The target was an ester cyclase from the Terrabacteria group, possibly a single domain of it: MSTEENKDLVQRYIATWNSGDLEGMAEFWSPDMVHHTRMGSHGFESVLTIVSDFMRAFPDLRFTIEDILADGDRVATRMTATGTHTGSYMGKEATGNKVSCSVFGVARVQDGKLVEHWGVTDELHLMEQVGLVPEEYLAAMA

The starting binder was a nanobody (VHH), numbered sequentially along its chain: DVQLQASGGGSVQAGGSLRLSCVASQNGIFRLLSGWYRQVPGSQRERVALIILRSPRYAGSVEGRFTISRDNAKNSIYLQMNNLKPEDSAVYYCRAIRLNDYWGQGTQVTVSS

Computed backbone of the complex, before any changes:
Amino acid sequence: MSTEENKDLVQRYIATWNSGDLEGMAEFWSPDMVHHTRMGSHGFESVLTIVSDFMRAFPDLRFTIEDILADGDRVATRMTATGTHTGSYMGKEATGNKVSCSVFGVARVQDGKLVEHWGVTDELHLMEQVGLVPEEYLAAMA
Amino acid sequence: DVQLQASGGGSVQAGGSLRLSCVASQNGIFRLLSGWYRQVPGSQRERVALIILRSPRYAGSVEGRFTISRDNAKNSIYLQMNNLKPEDSAVYYCRAIRLNDYWGQGTQVTVSS
Repeated sequence: MSTEENKDLVQRYIATWNSGDLEGMAEFWSPDMVHHTRMGSHGFESVLTIVSDFMRAFPDLRFTIEDILADGDRVATRMTATGTHTGSYMGKEATGNKVSCSVFGVARVQDGKLVEHWGVTDELHLMEQVGLVPEEYLAAMA
Repeated sequence: DVQLQASGGGSVQAGGSLRLSCVASQNGIFRLLSGWYRQVPGSQRERVALIILRSPRYAGSVEGRFTISRDNAKNSIYLQMNNLKPEDSAVYYCRAIRLNDYWGQGTQVTVSS
């Protein structure tokens, strides 16, 4: 696929996520996909769990693509994720707080599927907004 | 509330066959990721067979002997286990992931030599 087709695929994937269609999102994933995070490598099963956890914690989760770049079979995105904390997140009961954080990723595309992904979410910023960072650390970071 | 009910376990001699069933209390539970895991006391649960979307996947130790299938009309998944070996003895758990992570209660399979 061309770099423009690969960017289009990723844009359609994000639009499907923004519609709340978990089944539709999973159709973009290769069954043999590998997703890399700070916690290691994850297959389809783990990715589905991770995505489901976020959707339960933030049912109105929405991504805005700020930048999208492609080269070869790779697509890089810089996104803003927004939502409302209305479900349990990392053991924290719903606060009702609106949240916003940066999300960066690189996706590898093969045969019209997402086959590999490296992702970074600004988790510290997210945790701050739902009250999971002790006040002494917040003061030190100011 | 979604309940997964596993059944079909039992005792057989090596070389025998069993068919496990798992029924969900709601429609659509098995559509994304579903399958069977097994556990021997003192060990972690291990993946046996999954259907990922429409694609079956098998642990190497059971490939060619076990077949996973899904019947959406009956809200059920199945595991056909042929040419059973004593090392297949375990409690077998069905699982489904669709927004939540659902597990059945388990069904015992015992294979004697």

The site was mostly helical. It combined the target's nonpolar Leu22, Ala26, Phe44, Leu48 and Met55 with acidic Glu23, Glu27 and Glu45, along with Ser52, Arg56 and a loop carrying Pro31. Every structure here was predicted, and every verdict on binding came from computed assessments of those interfaces, with nothing measured.

Trial 1 made L32S in CDR1, where the binder's Leu32 had rested against the target's Leu22, Glu23 and Leu48. The edit was expected to reduce affinity. The nanobody adopted a different pose, with Ser32 against the target's Glu45. A small polar side chain probably could not cover the nonpolar patch that leucine had occupied.

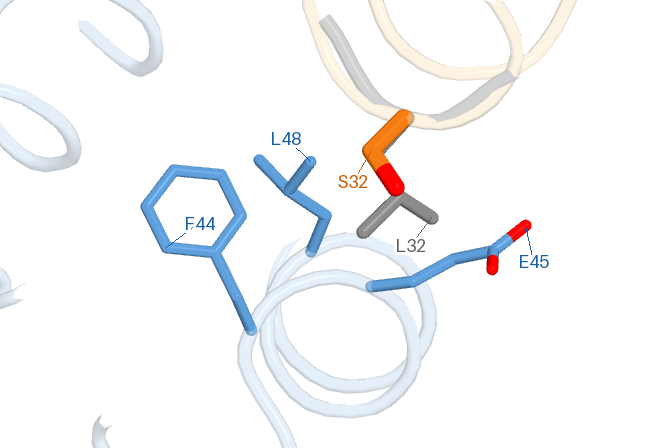
L32S near the target's Phe44, Glu45 and Leu48, with the old binder laid onto the new pose, the old side chain gray, the new one orange and target residues blue. Throughout, dashed lines are the polar contacts of just the one model drawn; the description keeps to bonds found in a majority of the models.

In trial 2, R54F replaced a CDR2 arginine that formed a salt bridge with the target's Glu27. A large reduction in affinity was expected. No reliable pose emerged, which suggested that the charge pair mattered and an aromatic ring could not replace it.

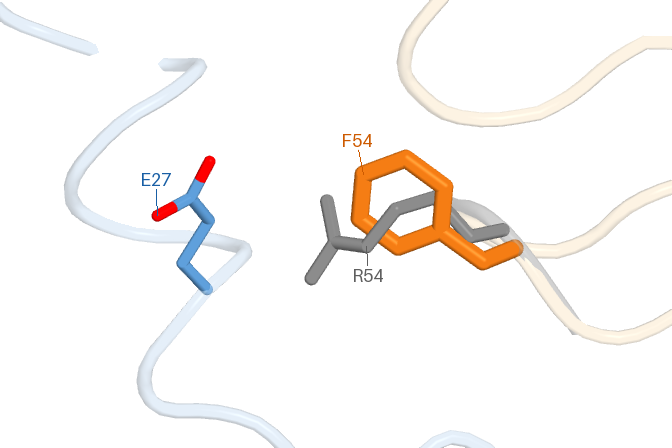
R54F with the target's Glu27.

Trial 3 tested L99Q in CDR3. The binder's Leu99 had packed against the target's Ser52 and Arg56, with a backbone hydrogen bond to Arg56. Expected affinity fell sharply. The variant could not be placed with confidence, perhaps because a polar amide was a poor substitute for leucine's hydrocarbon surface.

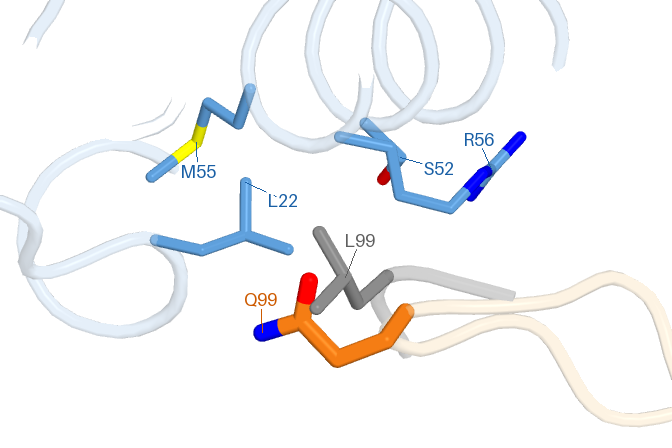
L99Q among the target's Leu22, Ser52, Met55 and Arg56.

Trial 4 combined L50E, S55N and R57V in CDR2. The binder's Leu50 had grazed the target's Glu45, Ser55 had lain against the target's Pro31, and Arg57 had paired with the target's Asp32. Together the edits were expected to enhance affinity, and all three entered the running best. Asn55 stayed on Pro31, Val57 made no lasting contact, and Glu50 sat near the like-charged Glu45. Elsewhere, the binder's Ile97 gained packing on Glu45, its Tyr37 lost a hydrogen bond to that residue, and its Arg54 came near the target's positive Lys113. These contacts did not explain the gain, and this trial could not assign it to any one edit.

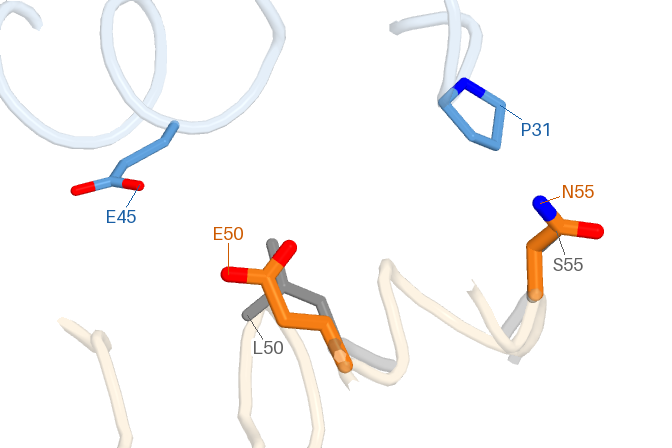
S55N and L50E with the target's Pro31 and Glu45.

Trial 5 brought together E50K, L53Y and N100T. The binder's Glu50 had been near the target's Glu45, Leu53 in CDR2 had packed on Ala26 and Phe44, and Asn100 in CDR3 had brushed Arg56. This set was expected to reduce affinity greatly. It gave no dependable pose. Lysine near an acid looked attractive on paper, but its effect could not be separated from those of its companions.

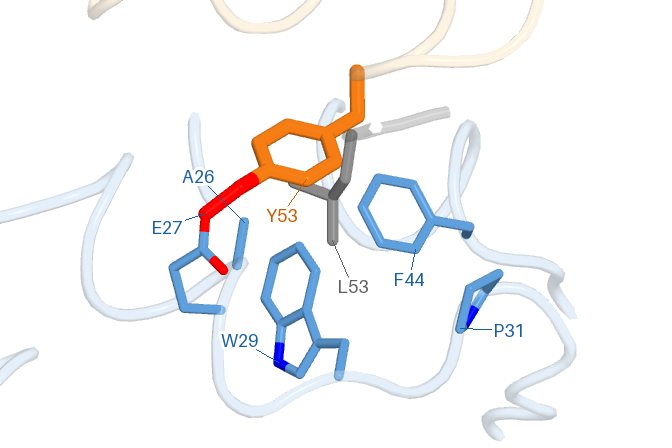
L53Y among the target's Ala26, Glu27, Trp29, Pro31 and Phe44.

The edit in trial 6 was L33P, at a CDR1 leucine that lay against the target's Glu45. The prediction was for much lower affinity. The binding mode became uncertain. Proline shortens the side chain's reach and constrains the backbone, and either could have disturbed the fit.

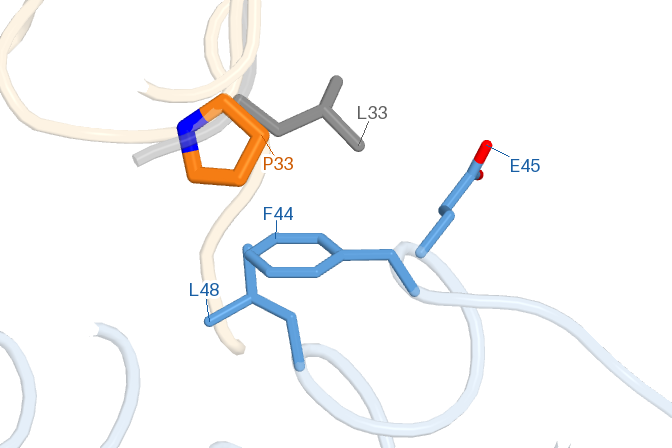
L33P laid onto the earlier design's pose, near the target's Phe44, Glu45 and Leu48.

Trial 7 applied L99Q to the running best from trial 4, in which Leu99 still touched the target's Ser52 and Arg56. Again, a steep drop in affinity was expected. This time there was a pose to inspect: Gln99 kept the backbone hydrogen bond to Arg56 but lost the packing, while the binder's Arg98 gained a backbone hydrogen bond to Ser52. Hydrogen bonds apparently did not make up for the missing nonpolar contact.

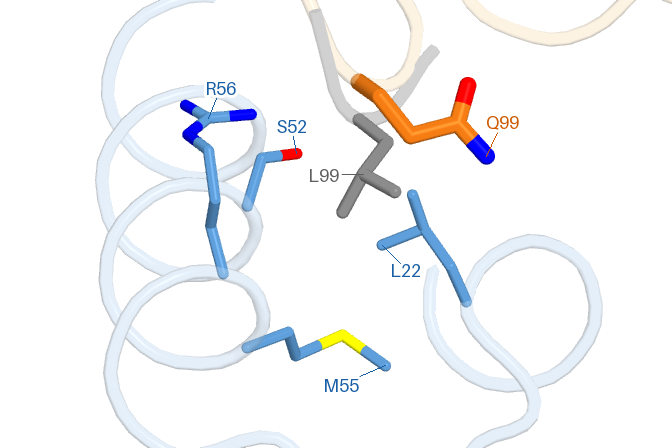
L99Q beside the target's Leu22, Ser52, Met55 and Arg56.

Trial 8 introduced L33V at the binder leucine that rested on the target's Glu45. It was expected to reduce affinity substantially. Yet Val33 touched the target's Phe44 and Leu48 as well as Glu45, so the contacts did not account for the result. Since both valine and proline fared badly, leucine's length and shape may have mattered more than hydrophobicity alone.

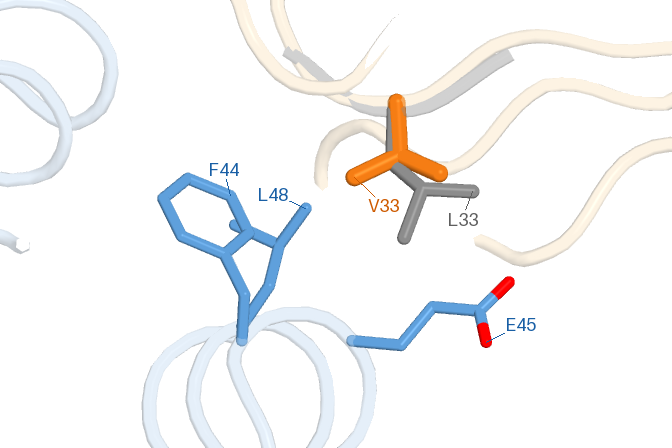
L33V with the target's Phe44, Glu45 and Leu48.

In trial 9, L32I altered the binder leucine then lying against the target's Leu22, Glu23, Ala26 and Leu48. Enhanced affinity was expected, and the edit joined the running best. Ile32 kept those partners and also reached Phe44, while the binder's Leu53 gained packing on Glu27 and its Arg98 on Glu23. Unlike serine, isoleucine preserved the nonpolar bulk, and its different branching probably fitted the patch more snugly.

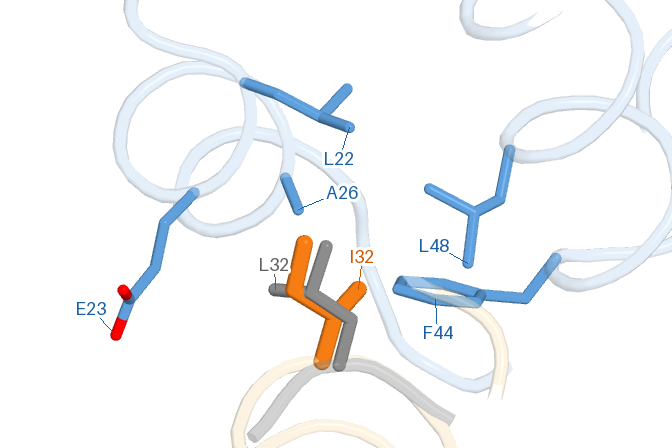
L32I among the target's Leu22, Glu23, Ala26, Phe44 and Leu48.

Trial 10 made E50L, restoring the starting residue where the binder's Glu50 sat near the target's Glu45. The reversal was expected to reduce affinity. Leu50 made only glancing contact with Glu45. This isolated one of the trial 4 edits and showed that the predictions preferred glutamate here despite the neighboring negative charge, for reasons the contacts did not reveal.

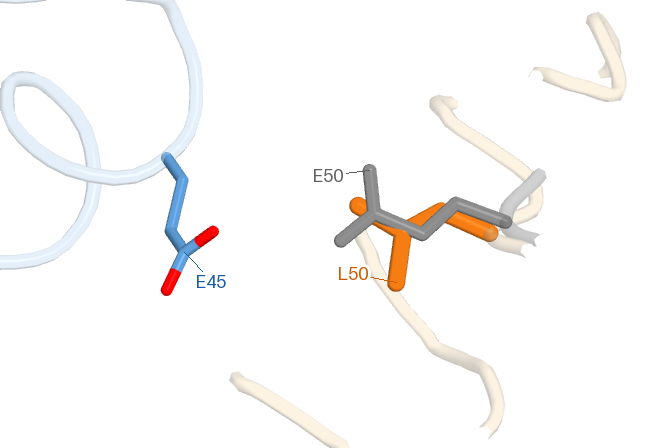
E50L with the target's Glu45.

Trial 11 tried L99G, at a point when the binder's Leu99 packed on the target's Ser52, Met55 and Arg56. Expected affinity dropped a long way. Gly99 retained only the backbone hydrogen bond to Arg56, and the binder's Asn100 added a hydrogen bond to the same residue. As with glutamine, the loss of leucine's packing was the likely cause.

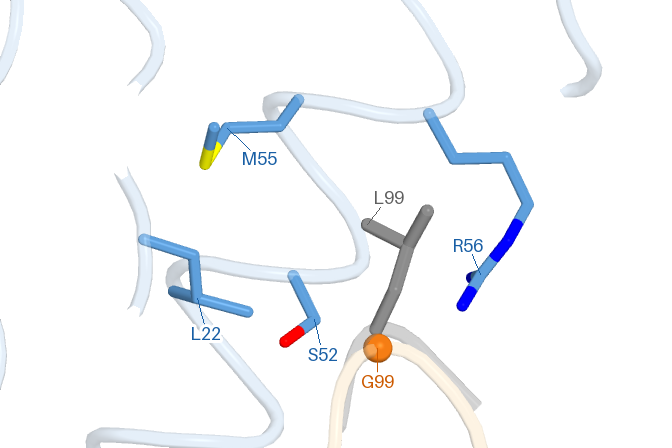
L99G near the target's Leu22, Ser52, Met55 and Arg56.

With R95L, trial 12 exchanged the CDR3 arginine that formed a salt bridge with the target's Glu45. Affinity was expected to be greatly reduced. The prediction settled on no credible pose. Leucine could not pair with Glu45, and removing a positive charge may also have left that acid and the binder's Glu50 less well balanced.

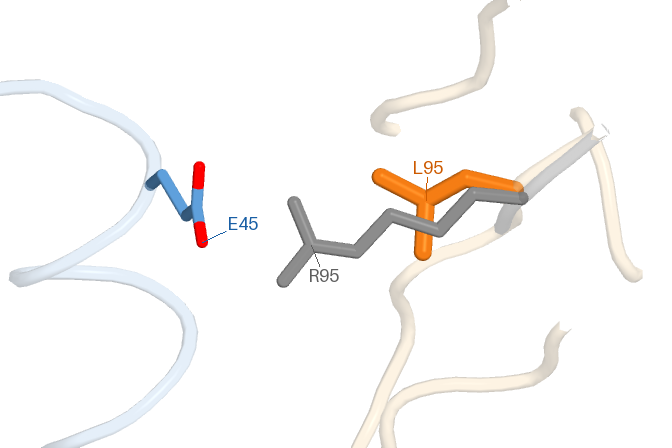
R95L laid onto the earlier design's pose, with the target's Glu45.

Trial 13 combined L33R, L53V and R98Y. The binder's Leu33 had touched the target's Phe44 and Glu45, Leu53 had touched Ala26, Glu27 and Phe44, and Arg98 in CDR3 had packed and formed a salt bridge with Glu23. A major reduction in affinity was expected. No trustworthy complex was found. Two packing residues and a charge pair had changed at once, so none could be singled out.

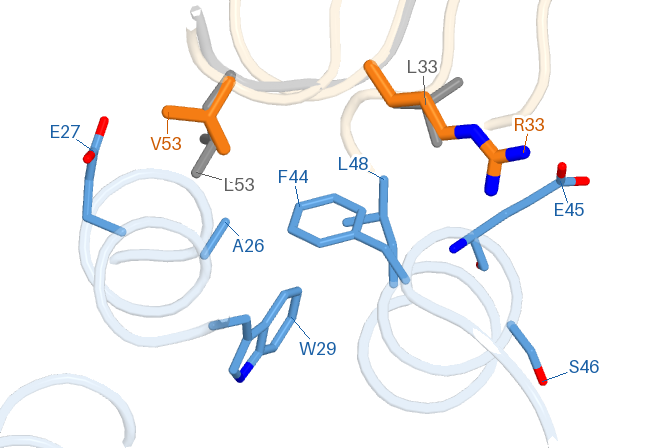
L53V and L33R laid onto the earlier design's pose, near the target's Ala26, Glu27, Phe44, Glu45 and Leu48.

Trial 14 made I97A in CDR3, where the binder's Ile97 had lain against the target's Glu45 and Leu48. The edit was expected to reduce affinity severely. Ala97 had no stable partner, the pose shifted, and the binder's Arg98 lost its packing on Glu23. Isoleucine's bulk had probably helped seat the loop.

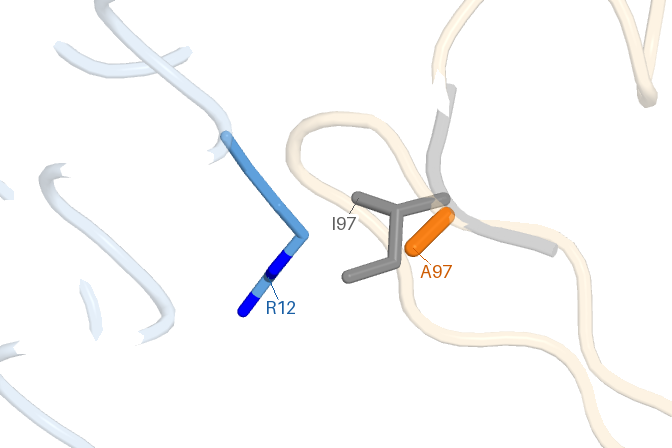
I97A with the target's Arg12, the old binder laid onto the new pose.

Trial 15 tested L53Y alone, replacing the binder leucine that packed on the target's Ala26, Glu27 and Phe44. The expectation was far lower affinity. The variant had no convincing pose, plausibly because the larger ring did not fit leucine's space. This edit could therefore have been enough to cause the loss in trial 5.

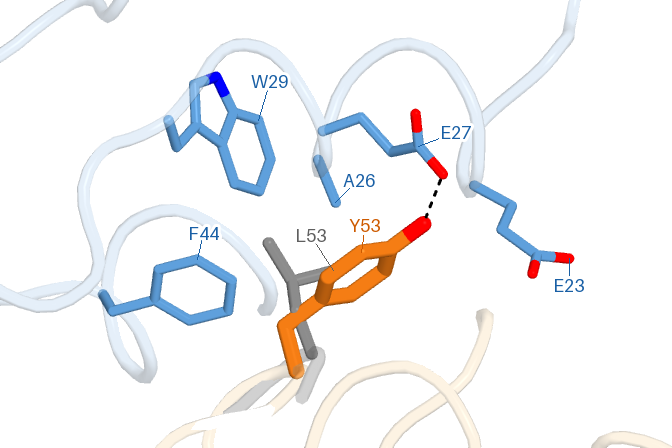
L53Y among the target's Glu23, Ala26, Glu27, Trp29 and Phe44.

The best design overall came from trial 9 and carried L32I, L50E, S55N and R57V: DVQLQASGGGSVQAGGSLRLSCVASQNGIFRILSGWYRQVPGSQRERVAEIILRNPVYAGSVEGRFTISRDNAKNSIYLQMNNLKPEDSAVYYCRAIRLNDYWGQGTQVTVSS

Its interface was predicted with confidence, and it was expected to have higher affinity than the starting nanobody.

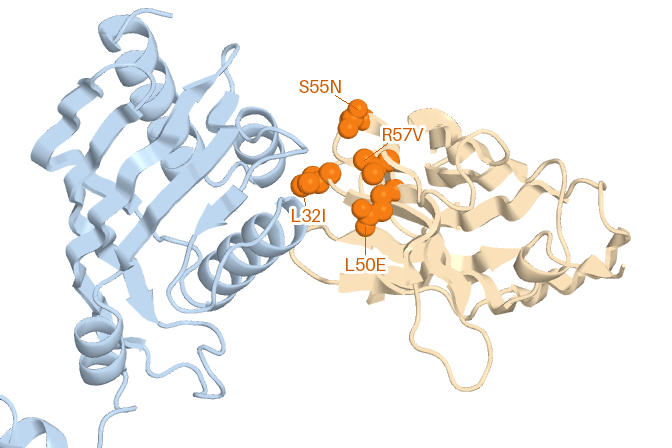
The whole final complex, with the target pale blue, the binder pale orange and the side chains that differ from the start as orange spheres.

Against this target, the predictions favored closely fitted aliphatic side chains. The binder's Ile32, Leu33, Leu53 and Ile97 covered the surface around the target's Leu22, Ala26, Phe44 and Leu48, and its Leu99 packed on Ser52, Met55 and Arg56. Arginines met the surrounding acids: the binder's Arg54 paired with Glu27 and Arg95 with Glu45, while its Arg31 and Arg98 paired with Glu23, although those two were never tested alone. Glutamate was preferred to leucine at binder position 50, a preference that simple charge matching would have missed.

The predictions argued against serine at binder position 32, proline or valine at 33, tyrosine at 53, alanine at 97, glutamine or glycine at 99, and nonpolar replacements for Arg54 or Arg95. They favored keeping those salt bridges and the nonpolar bulk while refining its shape, as isoleucine did at position 32.